The starting design is an 82-residue minibinder that lays two of its helices against a largely helical surface of a cyclin domain-containing protein from Mucorineae. All structures and changes in binding described here are computational predictions, and none is confirmed by measurement.

Target sequence: MTLCDLIPKRQITYRSLPELIFFIHKVSHQTQINCQTLLVALIYLYRAKSRLSKRVIGSDDTPHRLFLGSILIASKFLWDSTWIHLPLTNRWLCEISRMYSIEEMNQIESAFLKLIQYKCWIDHKDLNDFVFLHRQDFFI

Starting binder sequence: PTEEEYRGLSPLEQRHVDIEERVDELAARIAEQIAERTPLPPEELEREGREAHFEILLRQIARPILSIFYTPAEAEAILAAN

Backbone model:
Amino acid sequence: MTLCDLIPKRQITYRSLPELIFFIHKVSHQTQINCQTLLVALIYLYRAKSRLSKRVIGSDDTPHRLFLGSILIASKFLWDSTWIHLPLTNRWLCEISRMYSIEEMNQIESAFLKLIQYKCWIDHKDLNDFVFLHRQDFFI
Amino acid sequence: PTEEEYRGLSPLEQRHVDIEERVDELAARIAEQIAERTPLPPEELEREGREAHFEILLRQIARPILSIFYTPAEAEAILAAN
């Protein structure tokens, strides 16, 4: 008998929440997003982080929602501005992630936009400032 | 875009093209840093460099998310384990 026998039988759950790192890797490769989209999404995630309280009590899947929102908005921002890449669609992300209905994905998108206060614009100054702030992570 | 296509873009569109070029330059510099640290043959480095750009950014995306839920030490331990 193990500790798991004293807690609700989690190994019996119908669908386990994938580990965040694996989820990020899987979704990023299956959507074929490029480095540009990932970098813009990363900038959005740092904007989102600055607005979240340290006491985040959301569901266990809040990290996965933040990630999906960030790449969705980044993809649409880059498409709307350049016409060089096909944007991610909410339906395509639903199919790949297999965690959310289309209605839930629309809510993830809307919530993420509100979280970053609709500040989707990224210019040369924003990029340079971000690179400088995180230079150790980028080995620059 | 070609020079002619670029000149035909609106100022807003031109700024976004410039942003994309800057992002590509950042990604290339990251690849150069990785190549300087990796003892791989040159041809392997070229292929690994592109994949390393992507993988570095994937891990960087997780960092701000993890820092919301975990202490910096915990977040770095999670990143190191994966």
């Amino acid at each position: 008998m193990t500790l798991c026998d004293l807690i609700p039988k989690r190994q019996i759950t119908y669908r386990s929440l994938p580990e965040l790192i694996f989820f990020i890797h899987k979704v990023s490769h299956q959507t074929q997003i490029n480095c540009q989209t990932l970098l813009v999404a990363l900038i959005y995630l740092y904007r989102a982080k600055s607005r979240l309280s340290k006491r985040v009590i959301g569901s266990d899947d809040t990290p996965h929602r933040l990630f999906l929102g960030s790449i969705l908005i980044a993809s649409k921002f880059l498409w709307d501005s350049t016409w060089i890449h096909l944007p991610l669609t909410n339906r395509w992300l639903c199919e790949i992630s297999r965690m959310y209905s289309i209605e839930e994905m629309n809510q993830i998108e809307s919530a993420f936009l509100k979280l970053i206060q609709y500040k989707c614009w990224i210019d040369h100054k924003d990029l340079n400032d971000f690179v400088f702030l995180h230079r150790q992570d980028f080995f620059i | 875009p070609t020079e002619e296509e670029y000149r035909g873009l609106s100022p807003l569109e031109q700024r976004h093209v410039d942003i994309e070029e800057r992002v590509d330059e950042l990604a290339a510099r990251i690849a150069e840093q990785i190549a300087e640290r990796t003892p791989l043959p040159p041809e392997e480095l070229e292929r690994e460099g592109r994949e390393a750009h992507f993988e570095i950014l994937l891990r960087q995306i997780a960092r701000p998310i993890l820092s919301i839920f975990y202490t910096p030490a915990e977040a770095e331990a999670i990143l190191a384990a994966n």

Binder helix 2 runs from the target's Trp121 and Phe77, past its Gln36 and Leu127, to its Phe139. Binder helix 3 crosses the target's His25 and His29 and continues over a hydrophobic surface that includes Leu38, Leu45 and Phe67. Each round introduces one mutation into the parent sequence, meaning the best design so far, which at first is the starting design.

Round 1 introduces Val23→Pro, and the variant's predicted affinity comes out behind that of the parent sequence. Val23, in helix 2, rests against the target's Cys35, Gln36 and Leu39, whereas the proline variant cannot be placed reliably on the target. Proline lacks a backbone amide hydrogen and probably distorts the helix where it meets the target. Valine is kept.

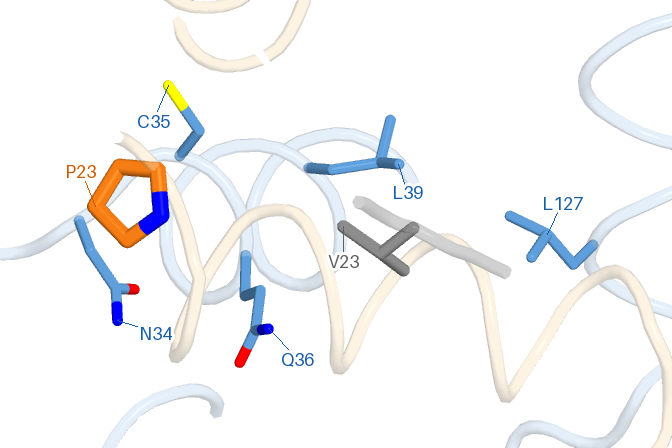
Val23→Pro, laid onto the earlier design's pose near target Cys35, Gln36 and Leu39, with the old side chain in gray, the new one in orange and target residues in blue. Throughout, dashed lines are the polar contacts of just the one model drawn; a bond that most other predictions lack is treated as absent in the text.

In round 2, the binder bearing Glu20→Arg is predicted to engage the target far more tightly than the parent sequence does. Glu20, in helix 2, lies against the target's Gln36, while arginine reaches the target's Leu78 and Asp80 and forms a salt bridge with the latter. A long, positive side chain appears to suit this acidic loop. The binder also shifts, bringing its Ile19 onto target Phe77 and His124 and drawing its Phe54 away from target Cys35 and Leu38, so the gain may extend beyond the charge pair. This variant becomes the parent sequence.

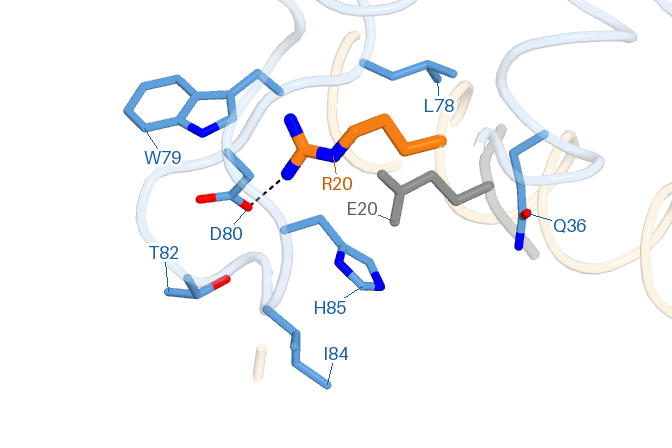
Glu20→Arg with target Gln36, Leu78, Trp79 and Asp80.

For the Leu58→Lys variant of round 3, we would expect much weaker binding than for the parent sequence. Leu58, in helix 3, sits against the target's His25 and Ser28. Lysine instead touches target Leu38 and donates a hydrogen bond to the backbone of target Ile33. That bond probably cannot repay the cost of confining a charge and giving up the leucine's fit. The mutation is discarded.

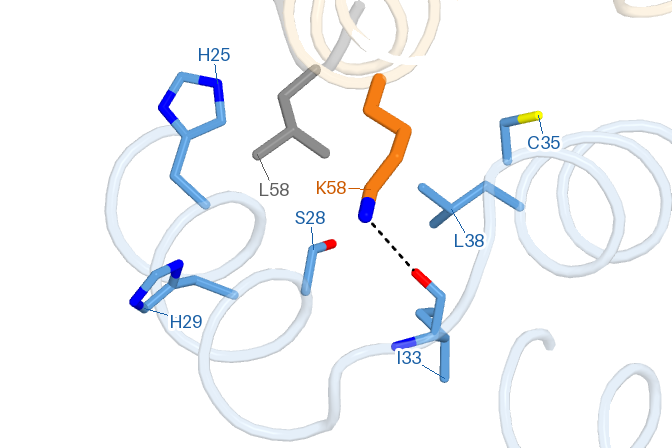
Leu58→Lys with target His25, Ser28, Ile33 and Leu38.

Upon Leu58→Thr in round 4, the complex is predicted to form far less readily than with the parent sequence. Threonine retains target His25 but exchanges Ser28 for Ile24, and the binder's Ile61 loses target Phe138. Taken with the lysine result, this suggests that the site prefers a nonpolar side chain of leucine's size. Leu58 stays.

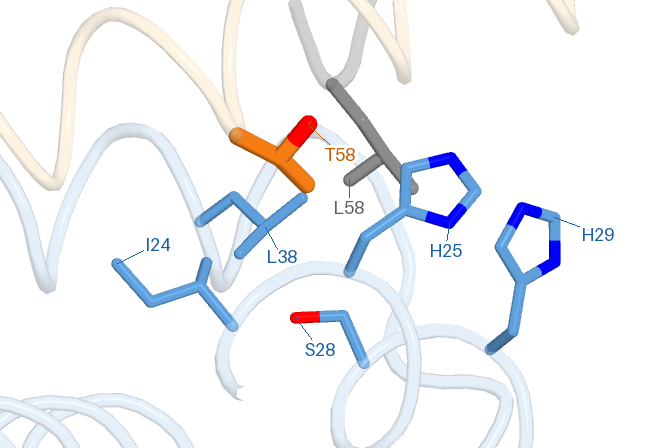
Leu58→Thr with target Ile24, His25 and Ser28.

Round 5 tests Glu55→Tyr, whose modelled affinity sinks below that of the parent sequence. Glu55, in helix 3, hydrogen-bonds to the target's His29, whereas tyrosine finds no lasting partner. Its hydroxyl can form hydrogen bonds, but the rigid ring may be unable to put it where the carboxylate lies. The parent sequence is unchanged.

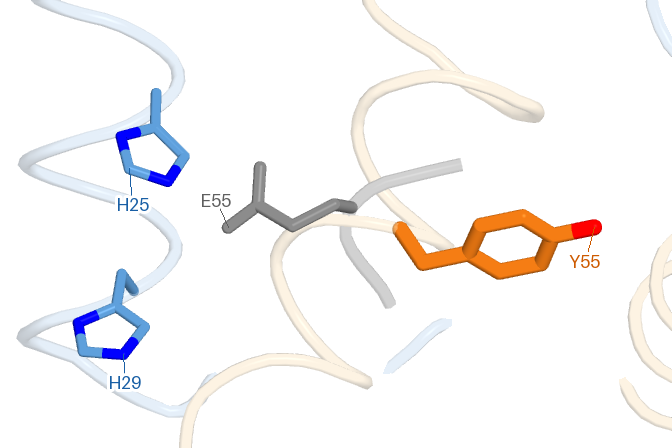
Glu55→Tyr with target His25 and His29.

In round 6, the computed affinity of the Arg37→Leu variant falls far behind that of the parent sequence. Arg37, in helix 2, only grazes the target's Asp137 and Ile140, yet the leucine variant has no dependable binding mode. Such light contact does not explain the size of the loss, although attraction to the nearby aspartate or support of the binder's own fold could contribute. Arginine is retained.

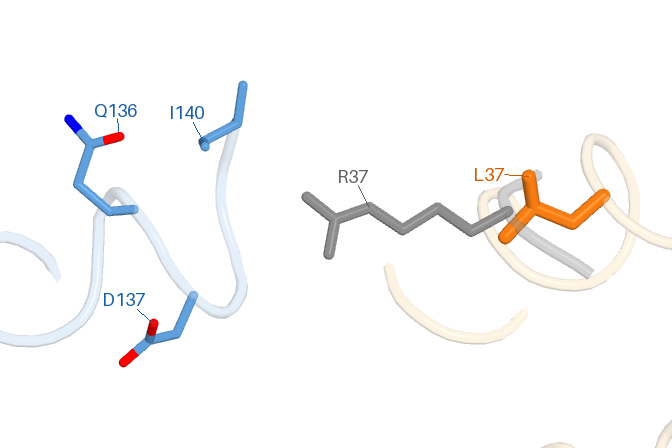
Arg37→Leu, laid onto the earlier design's pose, with target Gln136, Asp137 and Ile140.

The binder bearing Ala27→Ser, in round 7, is predicted to hold the target much less tightly than the parent sequence does. Both side chains lie against the target's Cys35 and Gln36 from helix 2, while in the variant the binder's Ile30 loses target Leu39. The space may be too snug for an added hydroxyl, which gains no hydrogen bond to the target. Ala27 is kept.

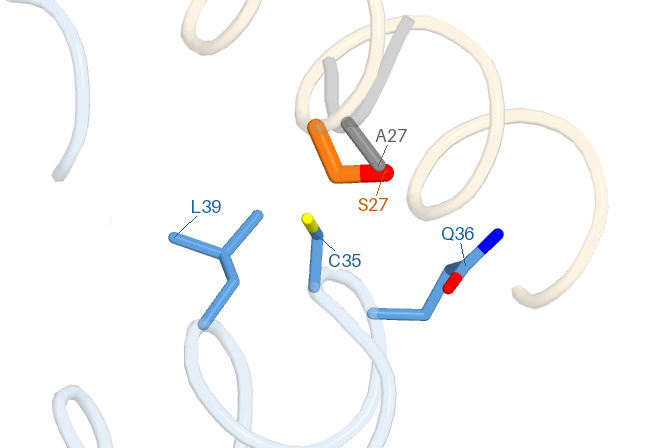
Ala27→Ser with target Cys35, Gln36 and Leu39.

For His16→Glu in round 8, we would expect binding far weaker than that of the parent sequence. His16, in helix 2, nestles against the target's Phe77 and Trp121 and hydrogen-bonds to the Phe77 backbone. With glutamate, the binder's placement becomes uncertain. A carboxylate offers neither a ring nor a hydrogen bond donor, and it may also be repelled by target Asp80. Histidine stays.

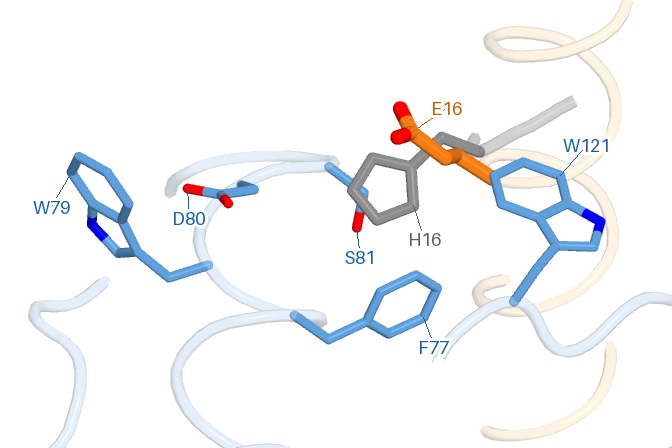
His16→Glu with target Phe77, Asp80 and Trp121.

Upon Arg20→Met in round 9, the modelled complex forms much less readily than with the parent sequence. Arginine lies along target Leu78 and pairs with target Asp80, whereas the methionine variant settles into no trustworthy arrangement. Methionine is long and flexible but uncharged, which suggests that reach alone is insufficient. The mutation is not carried forward.

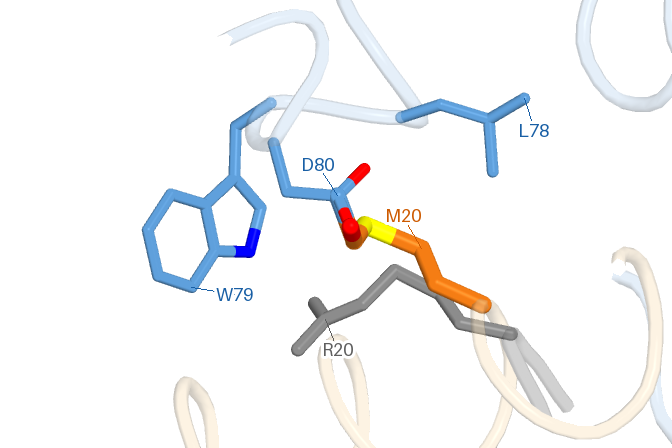
Arg20→Met with target Leu78, Trp79 and Asp80.

Round 10 introduces Glu55→Ala, and the predicted affinity drops far below that of the parent sequence. Alanine cannot hydrogen-bond to target His29 and makes no persistent contact with the target. Since both a small and a large replacement lose this bond and fare worse, the polar pairing probably matters more than bulk. Glu55 is retained.

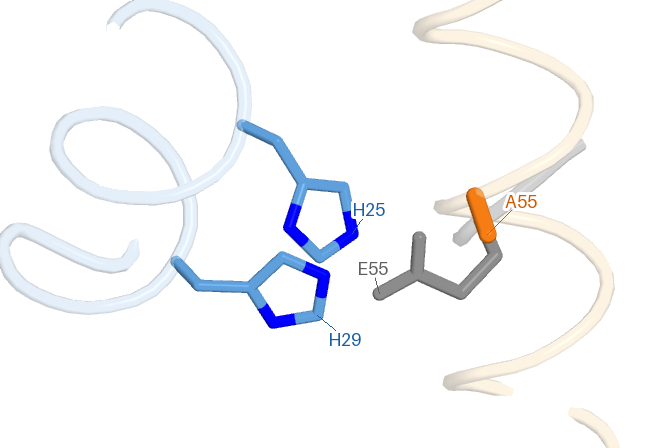
Glu55→Ala with target His25 and His29.

In round 11, the predicted affinity of the Leu12→Phe variant comes out ahead of that of the parent sequence. Both residues rest on the target's Trp121 from the start of helix 2. No new partner appears, so the benefit plausibly comes from a broad aromatic ring fitting better against the indole. The variant, now carrying Phe12 and Arg20, becomes the parent sequence.

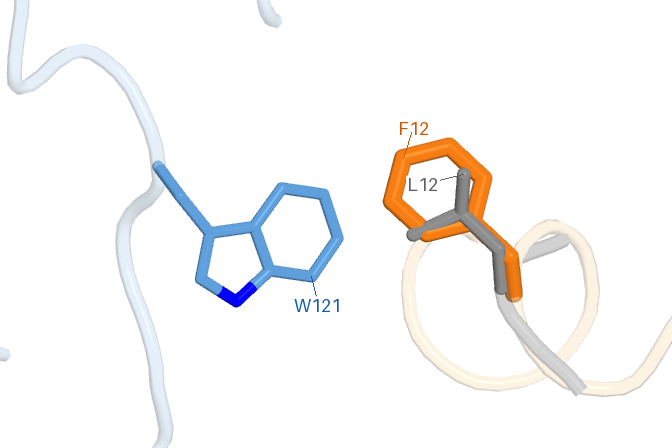
Leu12→Phe with target Trp121.

The binder bearing Phe69→Ser, in round 12, is expected to engage the target about as tightly as the parent sequence does. Phe69, at the end of helix 3, touches the target's Leu20, Leu52, Pro63 and Leu66, of which serine keeps only Pro63. The binder repositions: its His16 leaves target Phe77 and Trp121, its Pro11 meets target Trp121, and its Ile19 meets target Gln36 and Val40. The new contacts may offset the losses, so the tie does not show that the ring is idle. Phe69 stays.

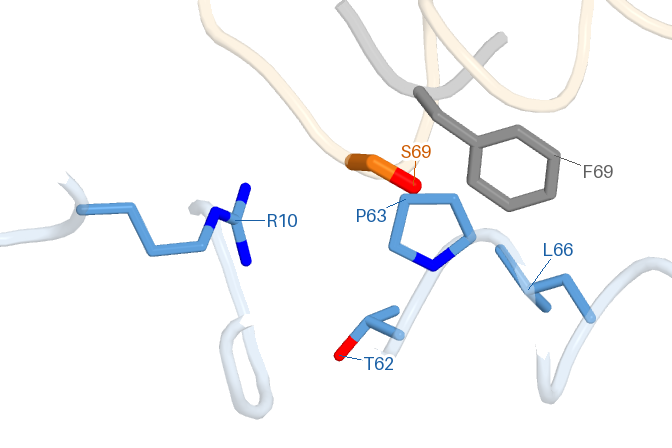
Phe69→Ser, with the old binder laid onto the new pose, near target Thr62, Pro63 and Leu66.

For the Ile65→Leu variant of round 13, we would expect weaker binding than for the parent sequence. Ile65, in helix 3, fits against the target's Ile24, Leu45 and Phe67. Leucine keeps these and adds target Leu20, Pro63 and Leu66, so its own contacts do not explain the decline. Its different branching may alter how the binder sits, as binder Ile19 and Leu26 both lose target Leu127. Isoleucine is kept.

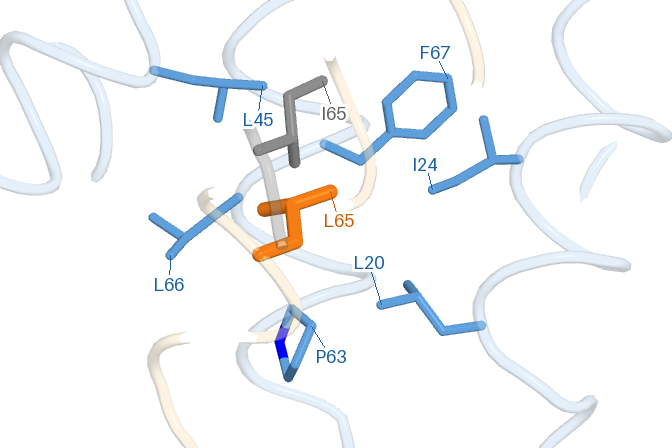
Ile65→Leu, with the old binder laid onto the new pose, near target Leu20, Ile24, Leu45 and Phe67.

Upon Arg20→Ala in round 14, the complex is predicted to form far less readily than with the parent sequence. Alanine only brushes the target's Leu78, Ser81 and Thr82, and the salt bridge to target Asp80 disappears. Glutamate, methionine and alanine all trail arginine, consistent with a need for positive charge within reach of the aspartate. Arg20 remains.

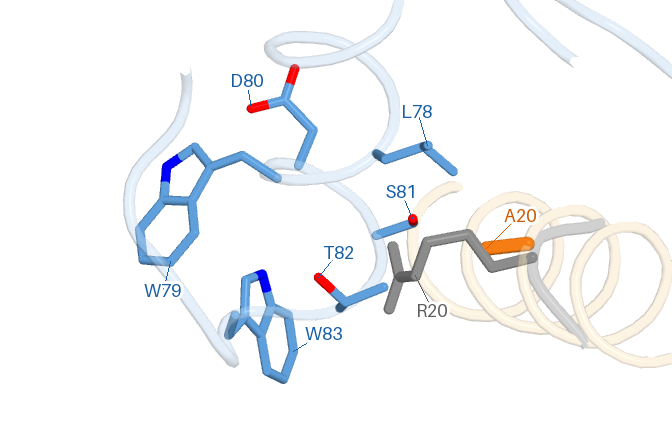
Arg20→Ala with target Leu78, Asp80, Ser81 and Thr82.

Round 15 tests Ile30→Phe, whose computed affinity slips below that of the parent sequence. Ile30, in helix 2, sits among the target's Cys35, Leu39, Phe138 and Phe139, but phenylalanine touches only Phe138. The ring is probably too large or too flat for the recess that isoleucine occupies. The mutation is discarded.

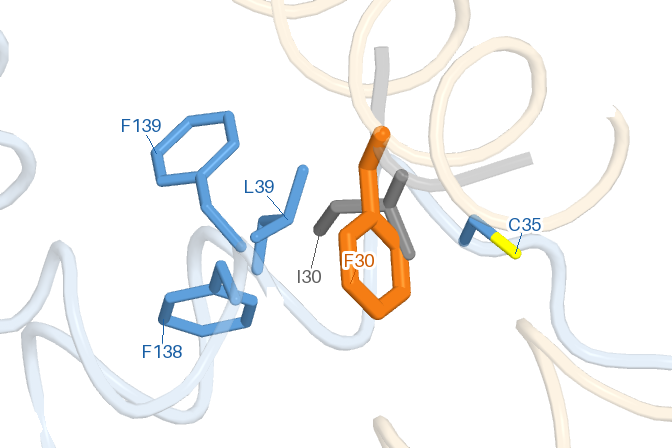
Ile30→Phe with target Cys35, Leu39, Phe138 and Phe139.

In round 16, the predicted affinity of the Ile68→Leu variant comes out roughly even with that of the parent sequence. Either residue lies against the target's Leu45, Tyr46 and Lys49 from helix 3. Unlike binder position 65, this site seems indifferent to where the side chain branches. With no clear gain, Ile68 stays.

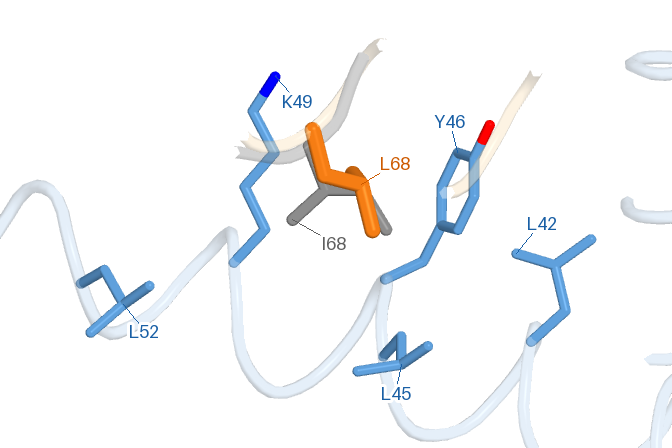
Ile68→Leu with target Leu45, Tyr46 and Lys49.

The binder bearing Ser67→Gln, in round 17, is predicted to bind about as tightly as the parent sequence. Both residues make only glancing contact with the target's Lys49. This helix 3 position probably lies at the rim of the interface, where either polar side chain can remain solvated. Serine is kept.

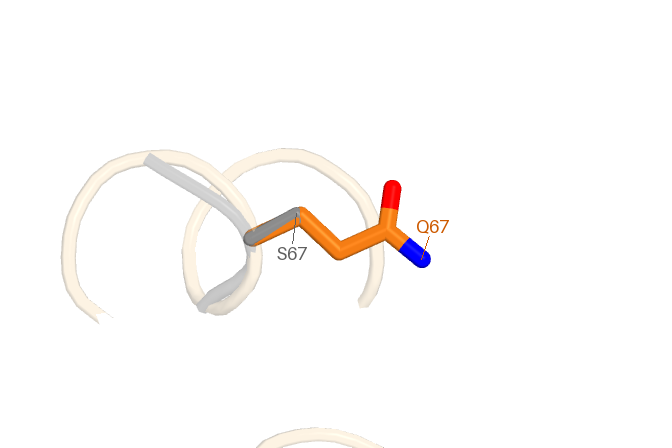
Ser67→Gln, with no target residue close enough to be drawn.

For Ile65→Val in round 18, we would expect much weaker binding than for the parent sequence. Valine loses the target's Ile24, Leu45 and Phe67 and touches only its Pro63. It branches like isoleucine but is a carbon shorter, and probably leaves the pocket underfilled. Together with the leucine result, this suggests that both length and shape matter. Ile65 remains.

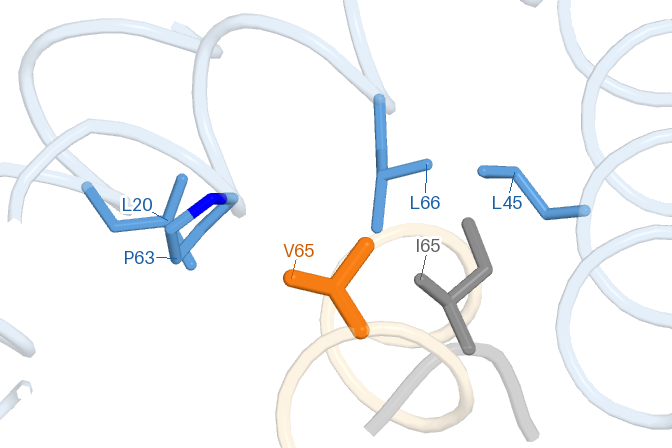
Ile65→Val, with the old binder laid onto the new pose, near target Leu45, Pro63 and Leu66.

Upon Ala27→Val in round 19, the modelled complex forms far less readily than with the parent sequence. Valine meets the same target residues as alanine, Cys35 and Gln36, so the contacts offer no direct explanation. Because polar serine and nonpolar valine both fare poorly, limited room is the likelier cause. Alanine is retained.

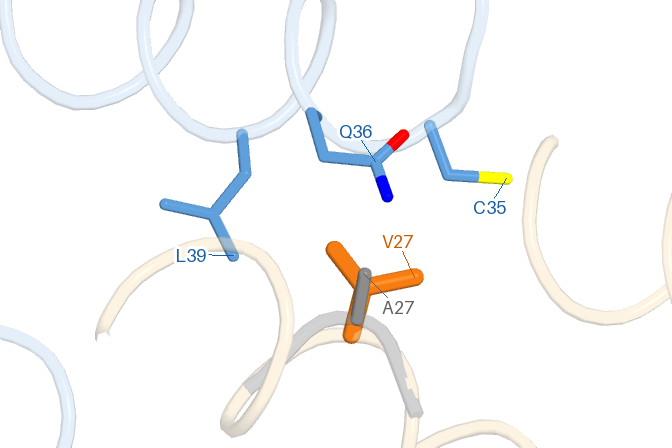
Ala27→Val with target Cys35, Gln36 and Leu39.

The best design overall carries Leu12→Phe and Glu20→Arg. It is predicted to bind far more strongly than the starting design, and its interface is modelled with confidence.

Final binder sequence: PTEEEYRGLSPFEQRHVDIRERVDELAARIAEQIAERTPLPPEELEREGREAHFEILLRQIARPILSIFYTPAEAEAILAAN

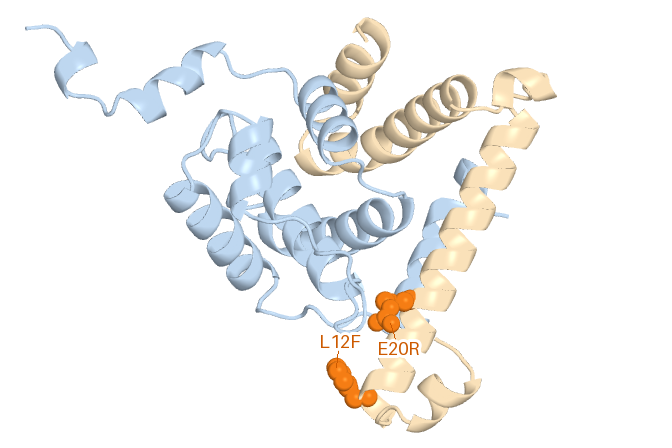
The whole final complex, with the target in pale blue, the binder in pale orange and the side chains that differ from the start as orange spheres.

Against this target, the predictions favor closely fitted nonpolar side chains supported by well-placed polar ones. On binder helix 2, they favor an aromatic ring at position 12 against target Trp121, histidine at 16 beside target Phe77, and arginine at 20 paired with target Asp80. Further along, they prefer valine to proline at 23, alanine to larger residues at 27, isoleucine to phenylalanine at 30, and arginine to leucine at 37. On binder helix 3, they favor glutamate at 55 for target His29, leucine at 58 against target His25 and Ser28, and isoleucine at 65 against target Ile24, Leu45 and Phe67. Binder positions 67, 68 and 69 tolerate the replacements tried, though the last does so with a change of pose. The changes to avoid, by these predictions, are proline within helix 2, loss of the polar partners for target Asp80 and His29, polar residues at binder position 58, and altered size or shape at binder positions 27, 30 and 65.